Biochemist: The target is the HTH-type transcriptional repressor NemR, from Pseudomonadota.

Target sequence: MSSELSANSPTDSATPRRKRGRPPKAVSVQLDVKRTIIRTGVEVLTESPFSASSLDYILKRAGVPKGSFYYYFESKEAFGMAVLEQYDSFFARLLQRTLGDETRLPLDRIAAFVDAAASGMAKYQFNRGCAVGNLAHEVAKLPPAFRQKLMQVFDQWEAKLAVCLRDAVAAGQIAHHVDINIQASFFWTGWEGAVLRARLEQTRRPLDLFLQGFIAGLSVSN

Starting binder: SEEDERIEDRILELAEQVLSANYEEAKKIHEELERILDMLEERGKEDLAGLAFLAIQFVEERFGSF

Predicted starting complex, target first:
Amino acid sequence: MSSELSANSPTDSATPRRKRGRPPKAVSVQLDVKRTIIRTGVEVLTESPFSASSLDYILKRAGVPKGSFYYYFESKEAFGMAVLEQYDSFFARLLQRTLGDETRLPLDRIAAFVDAAASGMAKYQFNRGCAVGNLAHEVAKLPPAFRQKLMQVFDQWEAKLAVCLRDAVAAGQIAHHVDINIQASFFWTGWEGAVLRARLEQTRRPLDLFLQGFIAGLSVSN
Amino acid sequence: SEEDERIEDRILELAEQVLSANYEEAKKIHEELERILDMLEERGKEDLAGLAFLAIQFVEERFGSF
Repeated sequence: MSSELSANSPTDSATPRRKRGRPPKAVSVQLDVKRTIIRTGVEVLTESPFSASSLDYILKRAGVPKGSFYYYFESKEAFGMAVLEQYDSFFARLLQRTLGDETRLPLDRIAAFVDAAASGMAKYQFNRGCAVGNLAHEVAKLPPAFRQKLMQVFDQWEAKLAVCLRDAVAAGQIAHHVDINIQASFFWTGWEGAVLRARLEQTRRPLDLFLQGFIAGLSVSN
Repeated sequence: SEEDERIEDRILELAEQVLSANYEEAKKIHEELERILDMLEERGKEDLAGLAFLAIQFVEERFGSF
């Protein structure tokens, strides 16, 4: 008997992997179903517009009955927010592992971020972009809470890069007169444009070119 | 893989323990889940990382942020 005795060919992510039990489902079953629905949401949000994607399409793609969906999420909008929160957590950790890596000189931390992000996009042949940027593009069609959350996410990204850039000043890599807050905000604006171009061209080249231009711009500010 | 299954089982076990945890036990559970999440993201294990993230949210819904 193989190590896969009880898990072979489960039907879909909405069904519990253990027998139908008591009315309250085990936490493990609830989390397993919820992760599958959210994973599909991350795929959709990074590939196509959220406002244009029907709940029926998302559920069919996830292999999840609509009744199971409403057990976990109050609405499509609550689901979209949960997806954004998971992407936010993922990206914040990526930034910490790269921009926060004190074993590198500060400008090398920025290069490490670009390399990690480009490698992640290459895994999906550049068919997926940034969920935050994609949602920001359609924010006028979304409930107000999305605008507030997206602004907070960008503020957090700017703050993380600003710390790195201040360390670059302290390390002598860029001049003291460089306006760190302007540069941090500019980076993330340009980054989203570079991601758009990387998806269009299906290569990492726009991301690498953006990094080169950003770093060169810091040197001119001397 | 068998390692992925062990990690998945550990995440789910930790989430179940939250149901009977006090604040200090919940804090330790939260810290272990954060380490697991970091490791999974570094390894590119996106599906399992999603599960770990949901388990962390489950702890935080009951005990708040640590």

Structural biologist: All structures and outcomes here are computed predictions, untested by experiment.

Biochemist: What happens to the binder with p.Glu42Lys and p.Leu51Arg?

Structural biologist: Predicted affinity falls sharply, so the starting design remains the current lead. Glu42 in helix 2 rests against target Arg97, and Leu51 in helix 3 against target Leu31 and Arg35. The mutant has no reliable placement. Both new positive charges may be repelled by those arginines, but their effects cannot be separated.

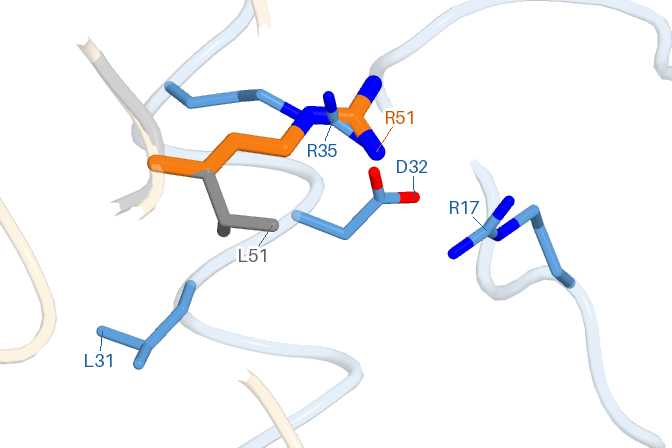
p.Leu51Arg overlaid on the earlier pose near target Leu31, Asp32 and Arg35, with the old side chain gray, the new orange and target residues blue. Dashes in these pictures mark polar contacts in a single prediction; the text goes by what most predictions agree on, which may be fewer bonds.

Biochemist: And p.Glu41Ser, in helix 2?

Structural biologist: It is expected to help, and this mutant becomes the current lead. Serine keeps the contact with target Arg93 and trades a salt bridge to target Arg97 for a hydrogen bond from its backbone. Binder Glu46 also loses its bridge to target Lys123, so the contacts leave the gain unexplained.

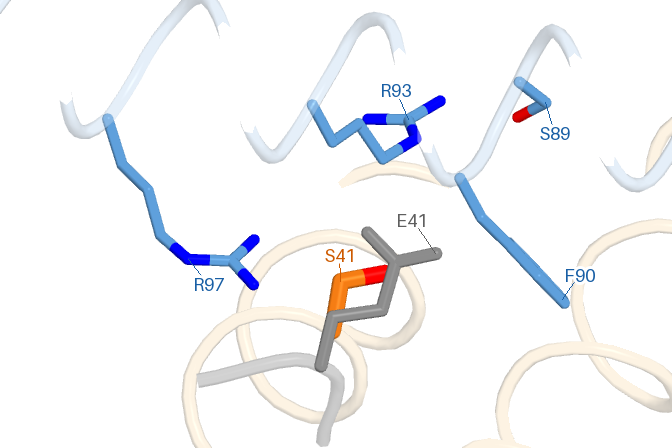
p.Glu41Ser beside target Arg93 and Arg97.

Biochemist: What about p.Glu16Tyr, in helix 1?

Structural biologist: That is computed to be unfavorable. Glutamate lies against target Val27 and hydrogen-bonds to the backbone of target Ser28. Tyrosine finds no lasting contact, which probably accounts for the loss.

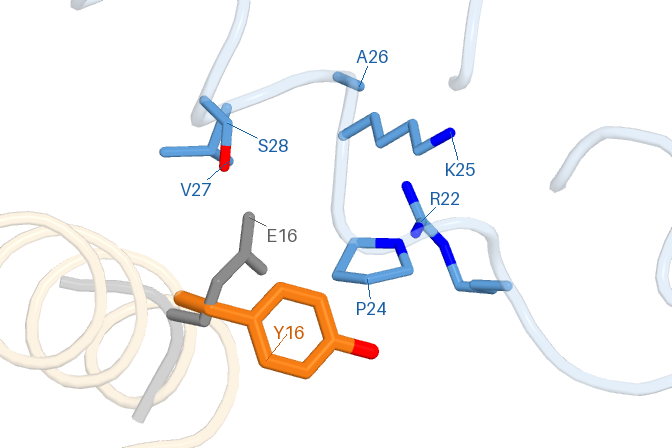
p.Glu16Tyr near target Val27 and Ser28.

Biochemist: Suppose we combine p.Ala15Tyr and p.Glu46Asp.

Structural biologist: The pair is expected to hurt. Tyr15 packs against target Val27 and Leu31, which alanine only grazes, but binder Phe58 loses Val27 and binder Glu16 loses its hydrogen bond. In helix 3, the shorter Asp46 gives up a hydrogen bond to target Tyr124. Either mutation could be responsible.

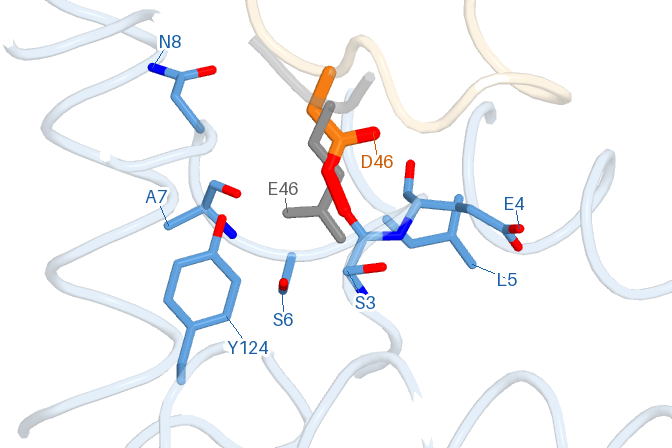
p.Glu46Asp with target Tyr124 and residues Ser3 to Asn8.

Biochemist: How does p.Leu12Gln fare?

Structural biologist: Predicted affinity holds steady, and the current lead stays. This helix 1 leucine touches target Ser28 and Leu31. Glutamine loses Leu31 but hydrogen-bonds to target Asp32 and the Ser28 backbone, apparently an even trade.

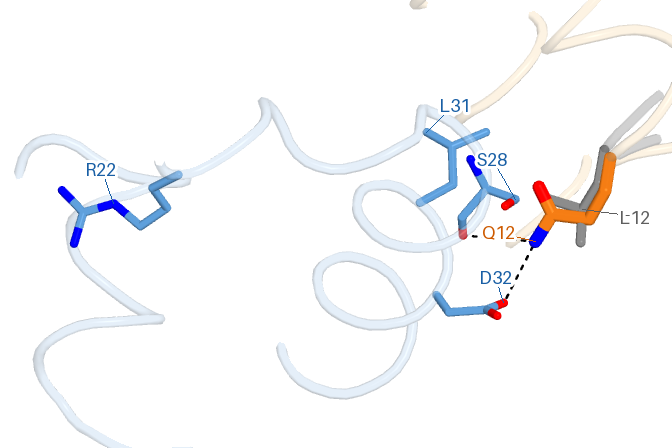
p.Leu12Gln among target Ser28, Leu31 and Asp32.

Biochemist: And p.Leu12Asp with p.Leu37His?

Structural biologist: Together they are computed to be strongly unfavorable. Asp12 loses target Leu31 and may be repelled by target Asp32. His37 in helix 2 adds a hydrogen bond to target Arg93, but binder Glu34 and Asp38 lose their salt bridges to that arginine. New contacts elsewhere, including binder Asp9 with target Arg22, evidently do not compensate.

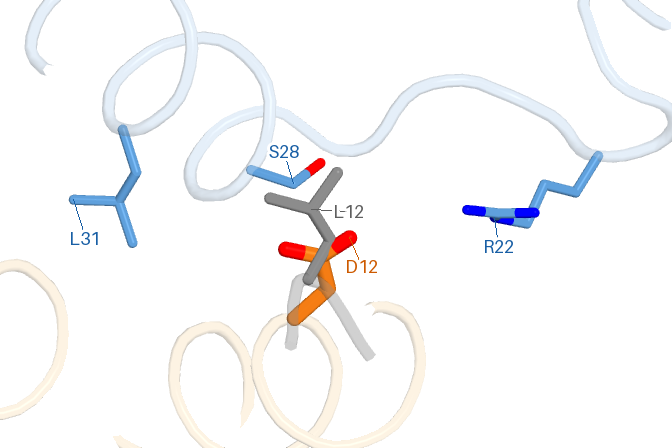
p.Leu12Asp near target Arg22, Ser28 and Leu31.

Biochemist: What does p.Ala55Ile do?

Structural biologist: It is expected to hurt badly. This helix 3 alanine just brushes target Leu31, and with isoleucine no convincing complex emerges. There may be no room for a larger, branched side chain.

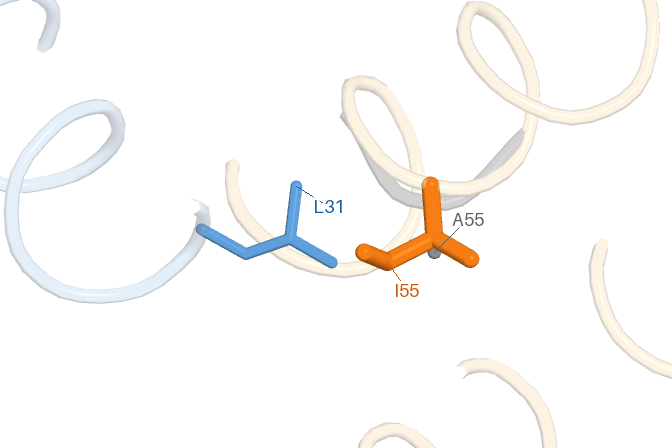
p.Ala55Ile overlaid on the earlier pose beside target Leu31.

Biochemist: How about p.Leu51Lys plus p.Phe53Tyr?

Structural biologist: Predicted affinity falls steeply, and the binding position becomes uncertain. In the current lead, Leu51 meets target Leu31 and Arg35, while Phe53 lies across target Glu85, Gln86 and Ser89. A positive charge at 51 is again suspect, though this pair cannot isolate it.

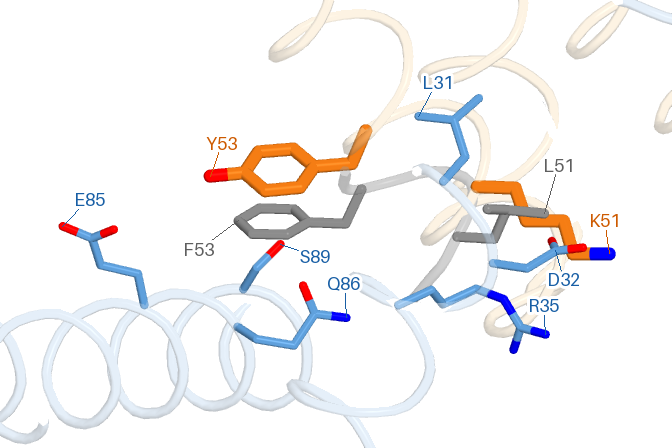
p.Leu51Lys and p.Phe53Tyr with target Leu31, Arg35, Glu85, Gln86 and Ser89.

Biochemist: And p.Leu48Val, also in helix 3?

Structural biologist: It is computed to be neutral and is not kept. Both side chains only skim target Arg35, suggesting a peripheral position.

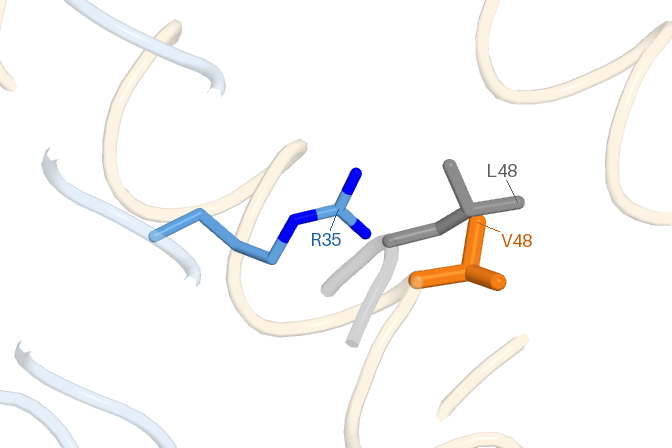
p.Leu48Val beside target Arg35.

Biochemist: What comes of p.Glu46Leu?

Structural biologist: Predicted affinity is about the same, so the current lead stands. The hydrogen bond to target Tyr124 disappears, leucine grazes target Phe90, and the binder shifts. That hydrogen bond seems dispensable.

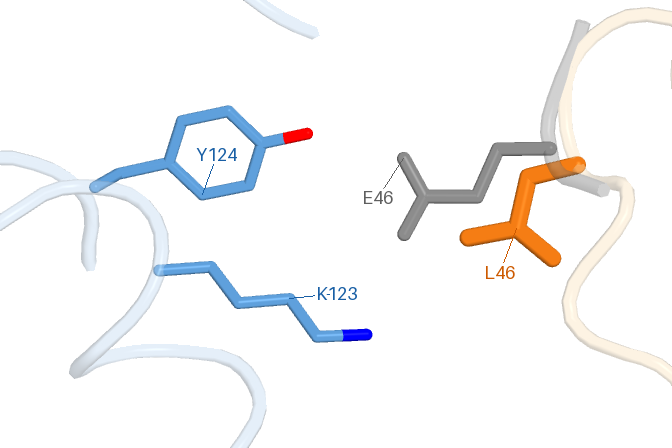
p.Glu46Leu near target Lys123 and Tyr124.

Biochemist: Does p.Ser41Gln change anything?

Structural biologist: It is expected to make little difference, and serine stays. Glutamine keeps target Arg93, loses the hydrogen bond to target Arg97 and reaches target Phe90, as binder Leu37 and Phe53 now do. Perhaps the earlier gain comes from removing glutamate rather than from serine itself.

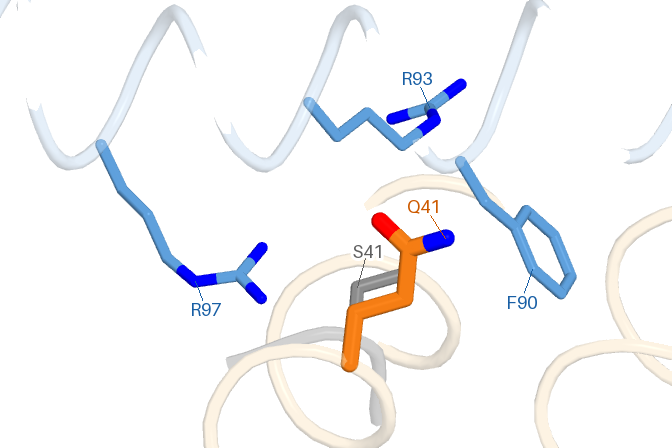
p.Ser41Gln with target Phe90, Arg93 and Arg97.

Biochemist: Take p.Leu12Ala with p.Glu46Tyr.

Structural biologist: Predicted affinity falls. Ala12 loses target Leu31 and hardly reaches target Ser28. Tyr46 exchanges target Tyr124 for packing against target Phe90 and a hydrogen bond to target Arg97. Lost contact at 12 is a plausible cause, but neither mutation appears alone.

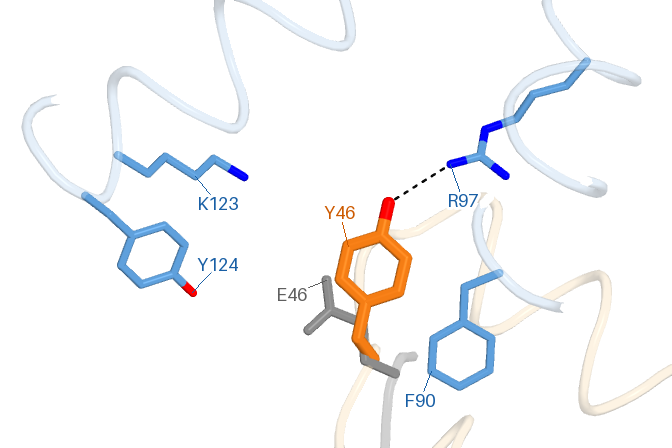
p.Glu46Tyr among target Phe90, Arg97, Lys123 and Tyr124.

Biochemist: What about p.Glu8Arg and p.Leu37Met?

Structural biologist: The combination is computed to be neutral, and neither is retained. In helix 1, Glu8 pairs with target Arg35 but sits near the like charge of target Asp32. Arginine reverses this, seemingly exchanging one compromise for another. Met37 rests on target Arg93 much as leucine does.

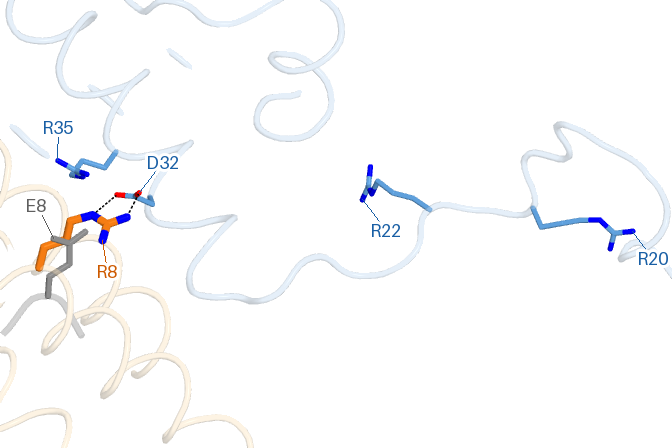
p.Glu8Arg with target Asp32 and Arg35.

Biochemist: And p.Phe53His?

Structural biologist: That one is expected to hurt. Histidine keeps target Gln86 and Ser89 but loses Glu85. Its smaller, more polar ring probably covers this surface less well.

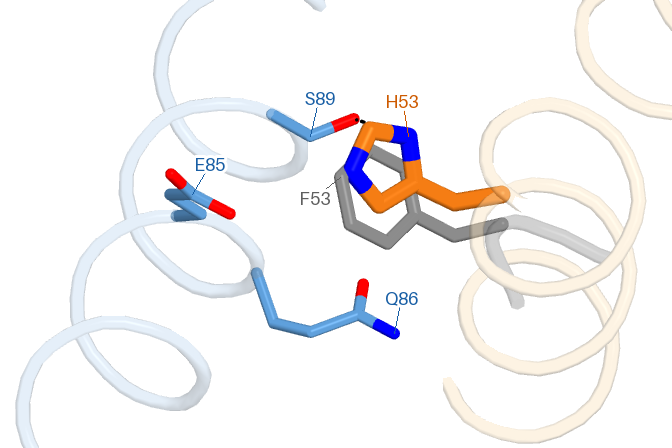
p.Phe53His against target Glu85, Gln86 and Ser89.

Biochemist: What about p.Phe53Ser at the same position?

Structural biologist: Predicted affinity falls a long way. Serine loses all the ring's packing and only brushes target Arg93. The binder moves, and its Glu34 and Asp38 lose their bridges to Arg93, although its Glu46 picks up Arg93 and Arg97. The ring appears to hold the binder in position.

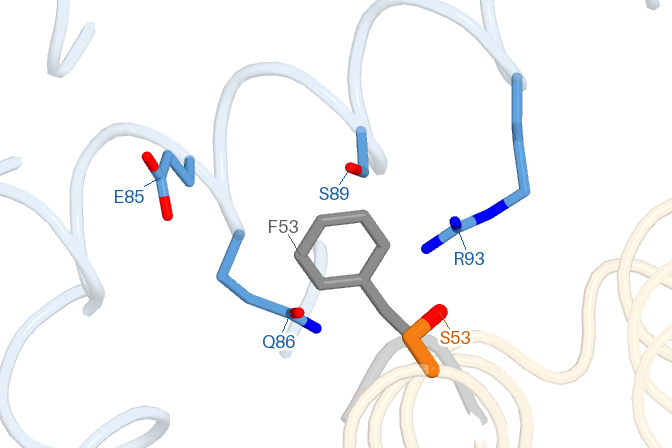
p.Phe53Ser near target Glu85, Gln86, Ser89 and Arg93.

Biochemist: How do p.Leu12Lys and p.Leu54Val fare together?

Structural biologist: They are computed to be favorable, and both enter the current lead. Lys12 keeps target Ser28 and gives up Leu31 for a salt bridge to Asp32, despite the like charge of target Arg35 nearby. In helix 3, Val54 retains target Lys34 and Arg35 and swaps Ile38 for Leu31. Binder Glu61 gains a bridge to Lys34, while binder Glu16 loses its hydrogen bond. Neither mutation can take sole credit.

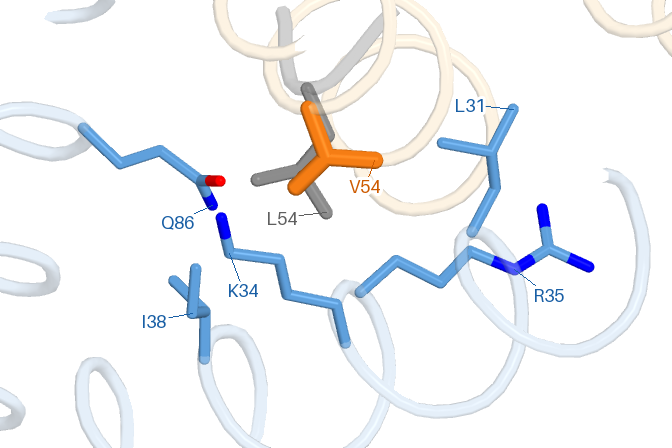
p.Leu54Val among target Leu31, Lys34, Arg35 and Ile38.

Biochemist: And p.Gly50Glu, in helix 3?

Structural biologist: Predicted affinity rises, making this mutant the current lead. Glycine scarcely meets the target, whereas glutamate packs against target Arg35, Arg39 and Phe90 and forms a salt bridge with Arg39. It probably fills a gap with a complementary charge. Arg35 meanwhile loses its bridge to binder Glu8 but also its unfavorable closeness to binder Lys12.

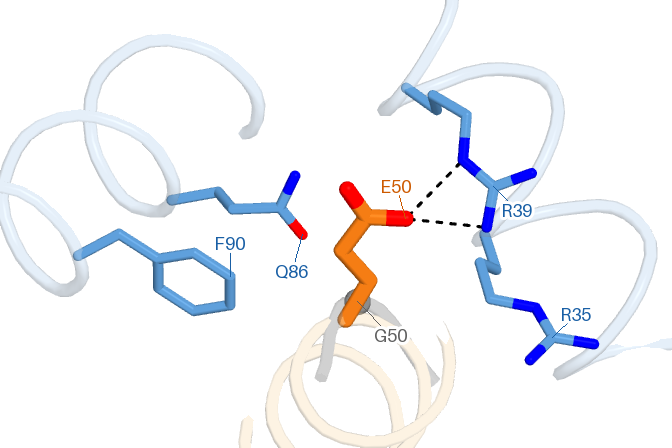
p.Gly50Glu with target Arg35, Arg39 and Phe90.

Biochemist: What does p.Phe53Tyr do by itself?

Structural biologist: Predicted affinity hardly moves, so phenylalanine stays. Tyrosine loses target Glu85 but keeps Gln86, Ser89 and Phe90. Histidine also loses Glu85, so ring size may matter more than that contact. This tolerance points to Lys51 as the trouble in the earlier pair, although the background differs.

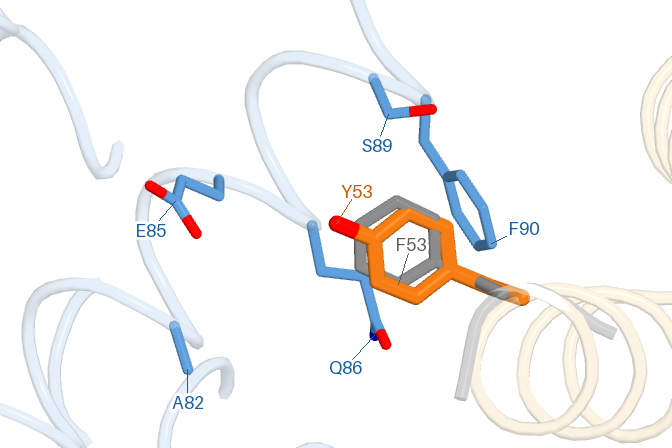
p.Phe53Tyr against target Glu85, Gln86, Ser89 and Phe90.

Biochemist: Which design comes out best overall?

Structural biologist: The one carrying p.Leu12Lys, p.Glu41Ser, p.Gly50Glu and p.Leu54Val. Its predicted affinity is far above the starting design's, and its interface is modelled with confidence.

Final binder: SEEDERIEDRIKELAEQVLSANYEEAKKIHEELERILDMLSERGKEDLAELAFVAIQFVEERFGSF

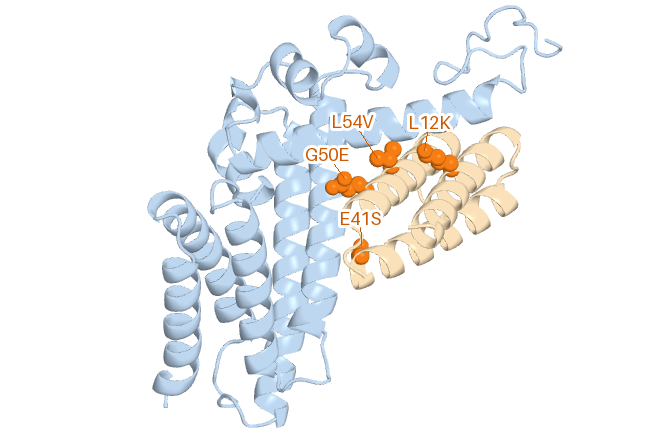
The final complex, with the target pale blue, the binder pale orange and the mutated side chains as orange spheres.

Biochemist: So what does this target want from a binder?

Structural biologist: The predictions favor nonpolar packing flanked by complementary charges, mostly along binder helix 3. They favor a large aromatic ring at 53, over target Gln86, Ser89 and Phe90, and retain Leu51, Val54 and Phe58 around target Leu31, with a small alanine at 55.

Acidic binder residues meet the target's positive charges: Asp47 and Glu50 at Arg35 and Arg39, Glu34 and Asp38 at Arg93, and Glu61 at Lys34. In helix 1, the predictions favor keeping Glu16 against target Val27 and, alongside Val54, placing Lys12 by target Asp32. At 41, serine or glutamine is preferred to glutamate.

They argue against a smaller side chain at 53, isoleucine at 55 and tyrosine at 16. Less certainly, since the evidence comes from paired mutations, they also disfavor a positive charge at 51 and aspartate or alanine at 12.